Designing a nanobody against a bacterial MPN domain-containing protein

Target, the MPN domain-containing protein: MEISGDLLNRIKIHGEETYNEECCGALFGNYSDESRSILDILEFENEKEESRQNRFLITPAQYRSAEKLAKERNLELLGFYHSHPDHPAQPSQFDIDHALPWFIYIIVSINKGEANNLTSWILKEDRSEFDNQKMKVINSEEKTSVLKSEIIF

Starting binder, a 120-residue nanobody: QVQLQESGGGLVQPGGSLRLSCAASGSGILIVIMGWYRQAPGKQREQVATIVGGGITEYADSVKGRFTISRDNAKNTVYLQMNSLKPEDTAVYYCNAYYFQGLRPAQESWGQGTQVTVSS

Backbone model:
Amino acid sequence: MEISGDLLNRIKIHGEETYNEECCGALFGNYSDESRSILDILEFENEKEESRQNRFLITPAQYRSAEKLAKERNLELLGFYHSHPDHPAQPSQFDIDHALPWFIYIIVSINKGEANNLTSWILKEDRSEFDNQKMKVINSEEKTSVLKSEIIF
Amino acid sequence: QVQLQESGGGLVQPGGSLRLSCAASGSGILIVIMGWYRQAPGKQREQVATIVGGGITEYADSVKGRFTISRDNAKNTVYLQMNSLKPEDTAVYYCNAYYFQGLRPAQESWGQGTQVTVSS
Repeated sequence: MEISGDLLNRIKIHGEETYNEECCGALFGNYSDESRSILDILEFENEKEESRQNRFLITPAQYRSAEKLAKERNLELLGFYHSHPDHPAQPSQFDIDHALPWFIYIIVSINKGEANNLTSWILKEDRSEFDNQKMKVINSEEKTSVLKSEIIF
Repeated sequence: QVQLQESGGGLVQPGGSLRLSCAASGSGILIVIMGWYRQAPGKQREQVATIVGGGITEYADSVKGRFTISRDNAKNTVYLQMNSLKPEDTAVYYCNAYYFQGLRPAQESWGQGTQVTVSS
């Protein structure tokens, strides 16, 4: 999976600004048999409901809206991101139970209001577990394109 | 393409119950959203109930508390339990699926529809 440093920074800021609650958003881009490239994001707004602590939950309406917006931008909906305030950047059992296969899930850990690390995951088609998705940070100035299992901030 | 097989429609008295089923079949499919829409004569098709992921649901206001949607992910099947049926529920009920097949983005399929008639 490929993502720019700029988009990683936007996810970081969204998570820090939303602390101490979970933030979430959509990942837009392109894909091939070999890789997926994240080219844009959509930050989801806070809901009025008491479930602000479980913002990872994507309703059918939110999914349709995100997919429509991706198409309007000539992109595909590739996944989602959310933050874990004061918890590791790893999928919880709640994340496993509610995730969709095929989609990329980015998790950013926000420790005491500051982003700590960021990981990326894909749920297996049988929903048994998440596989850690290695990331390639793309910037025109970087000489080395190393696959990373996490981003440290 | 995903094939959607609907069953469970029919004629029922007001206050009665029906259970609709829709099975999705196809090679290498991953269902994102499944659900039920309905269309009464002279009206536009409307959402009845939908379910995404492991169980996040949405219902039309007119069916809340009477209808329950559920999903069996292992069978790629969705169910609609319809209780306390009213004449206003008379419509053709269509199954709908948003799904992936292979590496393509989400695609949409519709069932052929099943008639539900609530008649005194």

The site spans the target's helical residues Pro60, Ala61, Tyr63, Arg64, Glu67, Lys71 and His98, strand residues Tyr31 and Glu76, and loop residues Leu57, Ile58 and Leu100 through Phe103. Numbering is sequential along each chain, without an antibody scheme.

Nothing here is measured in a lab: every structure and outcome is computed. Each step changes the binder and is compared with the reference, the best design so far.

1. Problem: In CDR2, glycine 54 grazes target Asp97 and Arg127, and isoleucine 56 packs against target Leu57 and Thr59. Does changing glycine 54 to proline and isoleucine 56 to threonine compromise recognition? Solution: No, predicted recognition is essentially unaffected. The proline meets target His98, and the threonine lies against target Ile58, Thr59 and Pro60, perhaps an even trade. The starting design remains the reference.

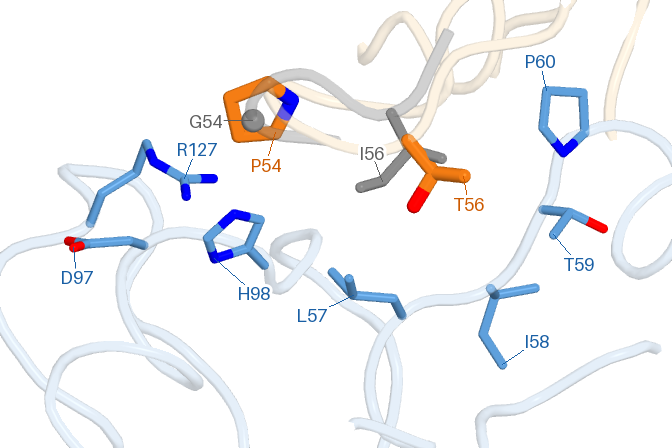
Isoleucine 56 to threonine and glycine 54 to proline near target Thr59 and His98, with old side chains gray, new ones orange and target residues blue. Throughout, dashed lines are the polar contacts of just the one model drawn; the description keeps to bonds found in a majority of the models.

2. Problem: Isoleucine 51 in CDR2 brushes target Pro60, and tyrosine 98 in CDR3 rests on target Tyr63 and Arg64. Is changing isoleucine 51 to proline and tyrosine 98 to phenylalanine deleterious? Solution: Yes, severely so in the prediction, which finds no reliable binding arrangement. Proline may distort the backbone, and phenylalanine lacks a hydroxyl, but this pair cannot separate the two effects.

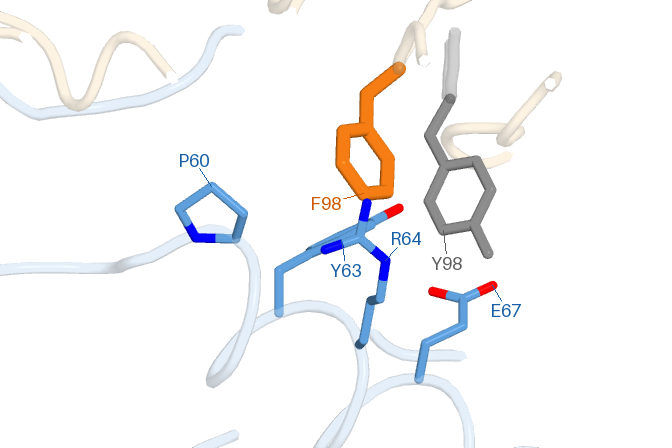
Tyrosine 98 to phenylalanine, with target Tyr63, Arg64 and Glu67.

3. Problem: In CDR3, arginine 104 hydrogen-bonds through its backbone to target Tyr31, and alanine 106 just reaches target Tyr63 and Glu67. Rate arginine 104 to leucine plus alanine 106 to threonine as positive, negative or null for affinity. Solution: Positive, by prediction. The leucine packs on target Glu76 and Trp102. The threonine touches target Tyr63 and hydrogen-bonds to target Glu67 through both backbone and side chain. Either could outweigh the contact lost between binder Tyr98 and target Tyr63. Both changes enter the reference.

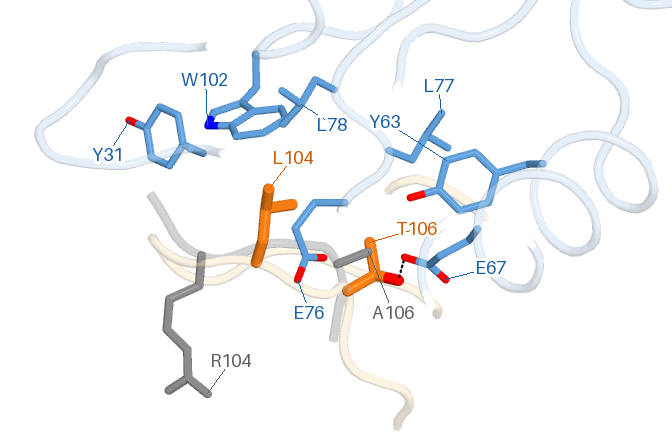
Arginine 104 to leucine and alanine 106 to threonine, with target Glu67, Glu76 and Trp102.

4. Problem: In CDR3, phenylalanine 100 lies against target Trp102 and Phe103, and proline 105 against target Lys71. Should a variant with phenylalanine 100 to asparagine and proline 105 to alanine bind worse? Solution: Yes, it is expected to bind worse. The asparagine only skims target Tyr63 and Phe103, and the alanine holds no lasting contact. A polar amide probably suits this aromatic patch poorly, and losing proline may loosen the loop.

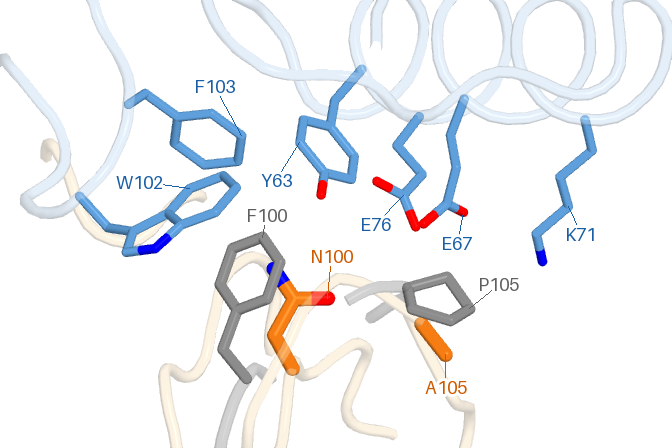
Phenylalanine 100 to asparagine and proline 105 to alanine, with target Lys71, Trp102 and Phe103.

5. Problem: Tyrosine 98 now packs on target Arg64. Does tyrosine 98 to phenylalanine, alone, compromise recognition? Solution: Yes, predicted recognition collapses, leaving no dependable placement. The hydroxyl evidently matters, although the contacts show no hydrogen bond to explain why. This change could also account for step 2.

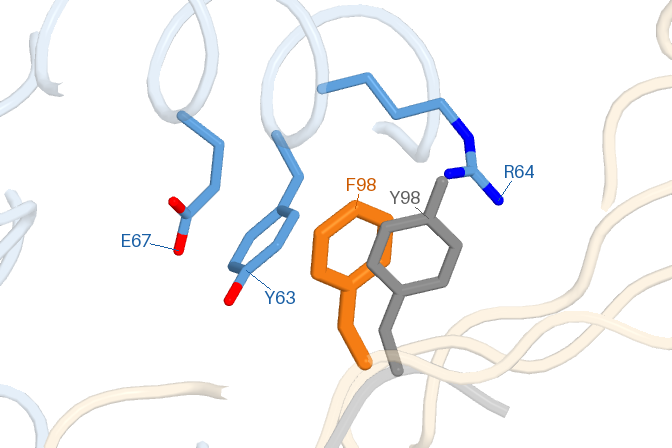
Tyrosine 98 to phenylalanine, with target Tyr63, Arg64 and Glu67.

6. Problem: Valine 32 in CDR1 sits against target Tyr63, while glycine 54 grazes target Asp97, His98 and Leu100. Is valine 32 to methionine with glycine 54 to lysine deleterious? Solution: Yes, the predicted damage is large, and the binder finds no convincing position. Either long side chain might crowd the interface.

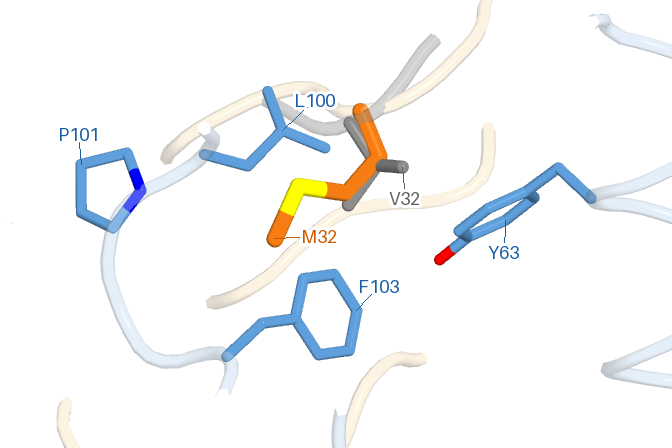
Valine 32 to methionine, with target Tyr63, Leu100 and Phe103.

7. Problem: Glycine 53 in CDR2 lightly contacts target Leu100 and Arg127. Rate glycine 53 to leucine for affinity. Solution: Null, as modelled. The leucine packs on target Leu100 and binder Tyr98 gains target Tyr63 and Glu67, but binder Leu104 leaves target Glu76 and Trp102. Gains and losses seem to cancel, and the change is not kept.

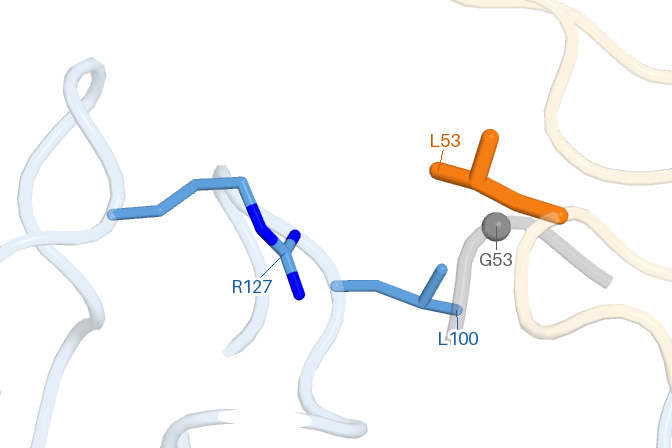
Glycine 53 to leucine, with target Leu100 and Arg127.

8. Problem: Glutamate 58 in CDR2 packs along target Thr59 to Ala61 and hydrogen-bonds to the Ala61 backbone. Threonine 106 touches target Tyr63 and bonds to target Glu67. Should glutamate 58 to aspartate with threonine 106 to alanine weaken binding? Solution: Yes, predicted binding falls below the reference. The binder docks differently, with the aspartate near the like-charged target Glu34 and the alanine on target Leu100. Losing hydrogen bonds at both positions plausibly unseats it.

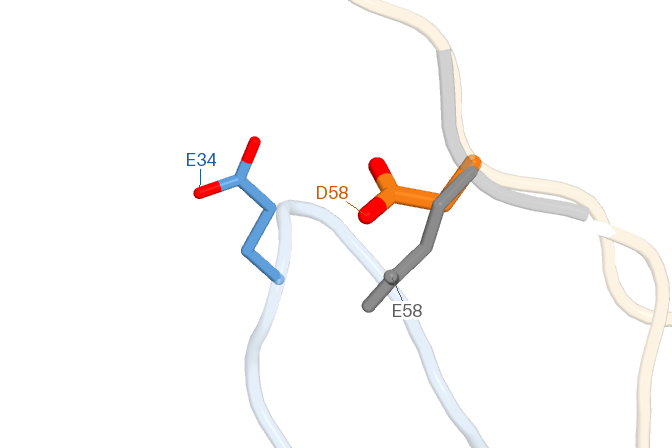
Glutamate 58 to aspartate near target Glu34, with the old binder laid onto the new pose.

9. Problem: Glycine 54 skims target Asp97, His98 and Leu100, and proline 105 touches target Lys71. Does glycine 54 to threonine with proline 105 to asparagine compromise recognition? Solution: Yes, badly: no trustworthy complex is predicted. Both changes could alter loop shape, and neither can be singled out.

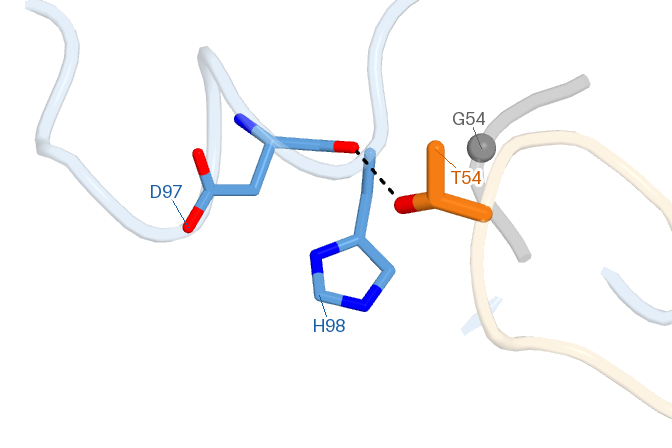
Glycine 54 to threonine, with target Asp97 and His98.

10. Problem: Leucine 104 packs on target Glu76 and Trp102, and threonine 106 on target Tyr63 and Glu67, hydrogen-bonding to the latter. Is leucine 104 to glycine with threonine 106 to alanine deleterious? Solution: Yes, strongly so in the computation, with no well-defined docking. Removing both a nonpolar side chain and a hydroxyl probably leaves this stretch of CDR3 too little grip.

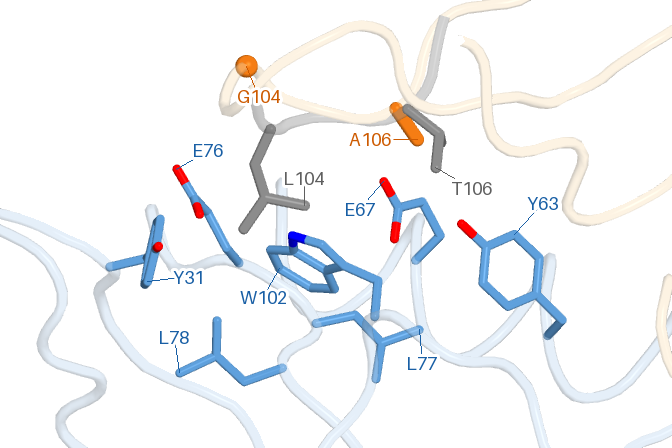
Leucine 104 to glycine and threonine 106 to alanine, with target Glu67, Glu76 and Trp102.

11. Problem: Valine 52 in CDR2 contacts target Thr59, Pro60 and Leu100, and phenylalanine 100 contacts target Trp102 and Phe103. Rate valine 52 to leucine plus phenylalanine 100 to leucine for affinity. Solution: Positive, according to the prediction. The binder shifts, placing its Leu52 on target Tyr63 and its Leu100 on target Trp102. Binder Val32 gains target Phe103 and binder Tyr98 gains target Tyr63 and Glu67, though binder Leu104 and Thr106 lose packing. A better nonpolar fit around target Tyr63 may explain the gain. Both changes are carried forward.

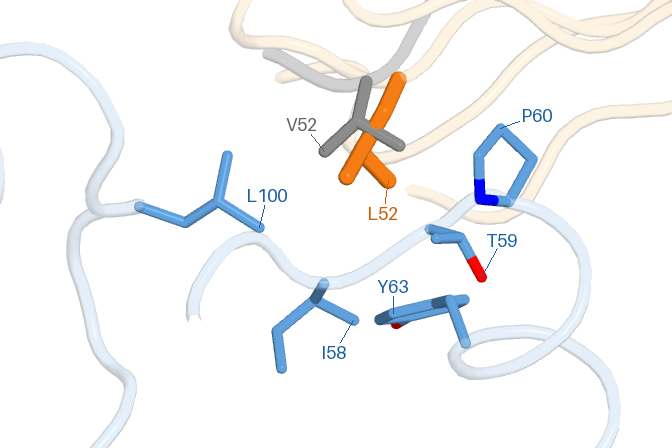
Valine 52 to leucine, with target Pro60, Tyr63 and Leu100.

12. Problem: Leucine 103 in CDR3 touches target Glu34 and hydrogen-bonds through its backbone to target Tyr31 and Trp102. Should the leucine 103 to glycine variant bind worse? Solution: No, it is predicted to bind better and becomes the reference. Both backbone bonds survive. Glycine may ease the loop into shape while removing a greasy group from beside a carboxylate.

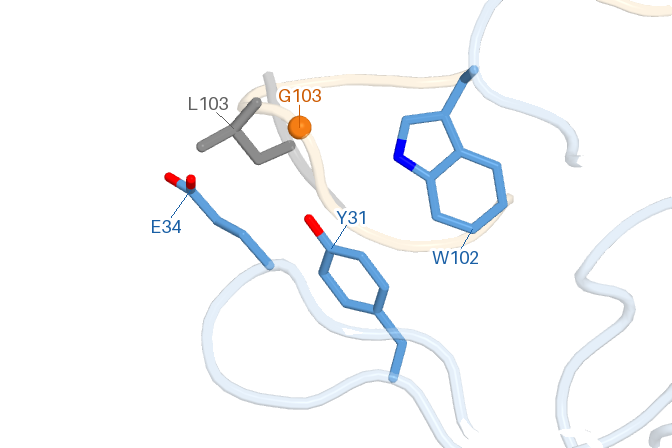
Leucine 103 to glycine, with target Tyr31, Glu34 and Trp102.

13. Problem: Glycine 54 brushes target Leu100, and proline 105 now nestles against target Tyr31, Glu76 and Trp102. Does glycine 54 to tyrosine with proline 105 to methionine compromise recognition? Solution: Yes, predicted recognition drops sharply. The tyrosine reaches target Arg127, but the methionine merely grazes target Lys71, and binder Tyr98 loses target Tyr63 and Glu67. New packing elsewhere apparently cannot offset these CDR3 losses.

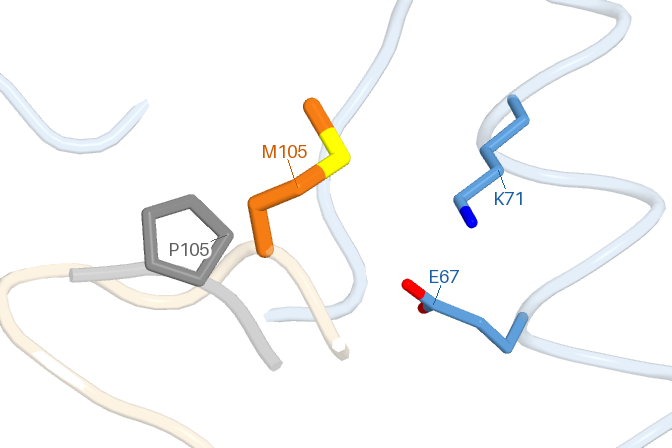
Proline 105 to methionine near target Glu67 and Lys71, with the old binder laid onto the new pose.

14. Problem: Isoleucine 33 in CDR1 packs on target Pro60, Tyr63 and Arg64. Is isoleucine 33 to leucine deleterious? Solution: No, it is predicted to be neutral. The leucine keeps target Pro60 and Tyr63 but not Arg64. Binder Gly103 loses its backbone bonds, perhaps balanced by binder Leu104 settling on target Tyr31, Leu78 and Trp102. The reference stands.

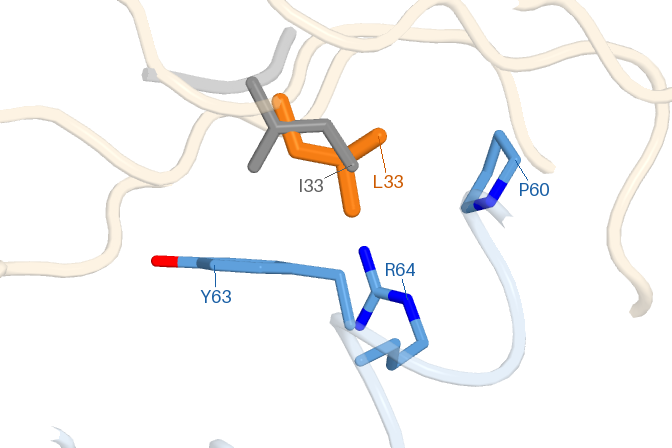
Isoleucine 33 to leucine, with target Pro60, Tyr63 and Arg64.

15. Problem: Isoleucine 33 retains those contacts, and binder leucine 100 rests on target Trp102. Rate isoleucine 33 to leucine plus leucine 100 to phenylalanine for affinity. Solution: Null in the prediction, so neither is kept. Position 33 behaves as in step 14, and the phenylalanine touches target Trp102 and Phe103. Either hydrophobic residue seems acceptable at position 100, hinting that binder Leu52 mattered more in step 11.

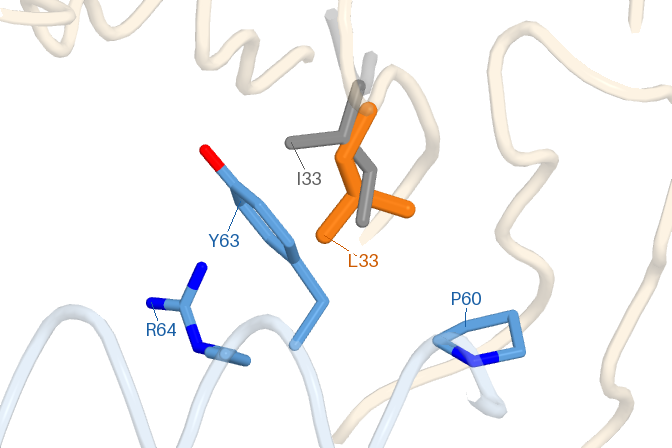
Isoleucine 33 to leucine, with target Pro60, Tyr63 and Arg64.

16. Problem: Isoleucine 33 lies on target Pro60, Tyr63 and Arg64, and isoleucine 56 on target Leu57 and Pro60. Should isoleucine 33 to phenylalanine with isoleucine 56 to proline weaken binding? Solution: Yes, predicted binding is far worse. The phenylalanine misses target Pro60, and the proline only skims target Ile58 and Pro60. Binder Leu52 leaves target Tyr63, and binder Glu58 loses its bond to target Ala61. The ring's bulk, the proline's backbone constraint or both may displace CDR2.

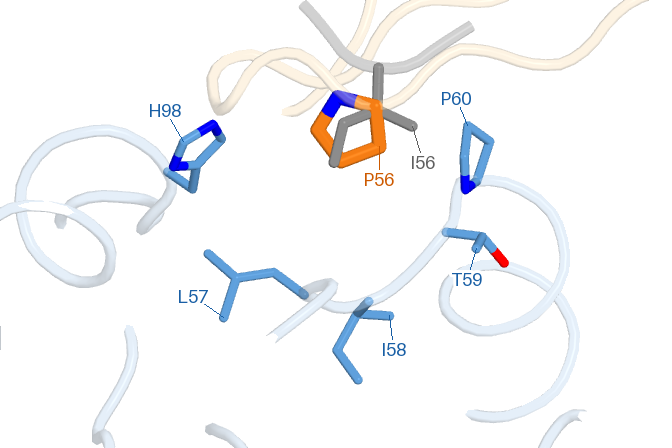
Isoleucine 56 to proline, with target Leu57, Ile58 and Pro60.

The best design is the reference from step 12, with a confidently modelled interface and far better predicted binding than the start. It carries valine 52 to leucine, phenylalanine 100 to leucine, leucine 103 to glycine, arginine 104 to leucine and alanine 106 to threonine.

Final binder: QVQLQESGGGLVQPGGSLRLSCAASGSGILIVIMGWYRQAPGKQREQVATILGGGITEYADSVKGRFTISRDNAKNTVYLQMNSLKPEDTAVYYCNAYYLQGGLPTQESWGQGTQVTVSS

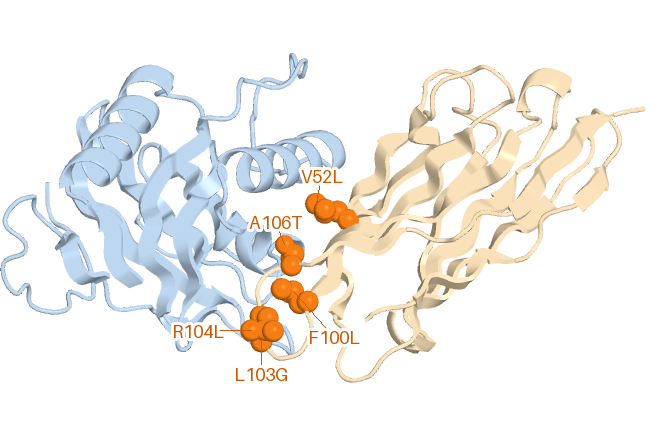
The final complex, with the target pale blue, the binder pale orange and side chains that differ from the start as orange spheres.

The predictions favor aliphatic side chains around target Pro60 and Tyr63, supplied by binder Val32, Ile33, Leu52 and Ile56, with tyrosine at binder position 98 against target Tyr63 and Glu67. They also favor polar partners: binder Tyr37, Asn96 and Glu108 for target Arg64, binder Glu58 for the target Ala61 backbone, and binder Thr106 for target Glu67. Near target Tyr31 and Trp102, they favor a CDR3 with leucine or phenylalanine at 100, glycine at 103 bonding through its backbone, and proline at 105.

The clearest change to avoid is tyrosine 98 to phenylalanine. Replacing binder Pro105, removing the hydroxyl of binder Thr106, or putting lysine, threonine or tyrosine at binder position 54 also accompanies worse predictions, though always alongside another change.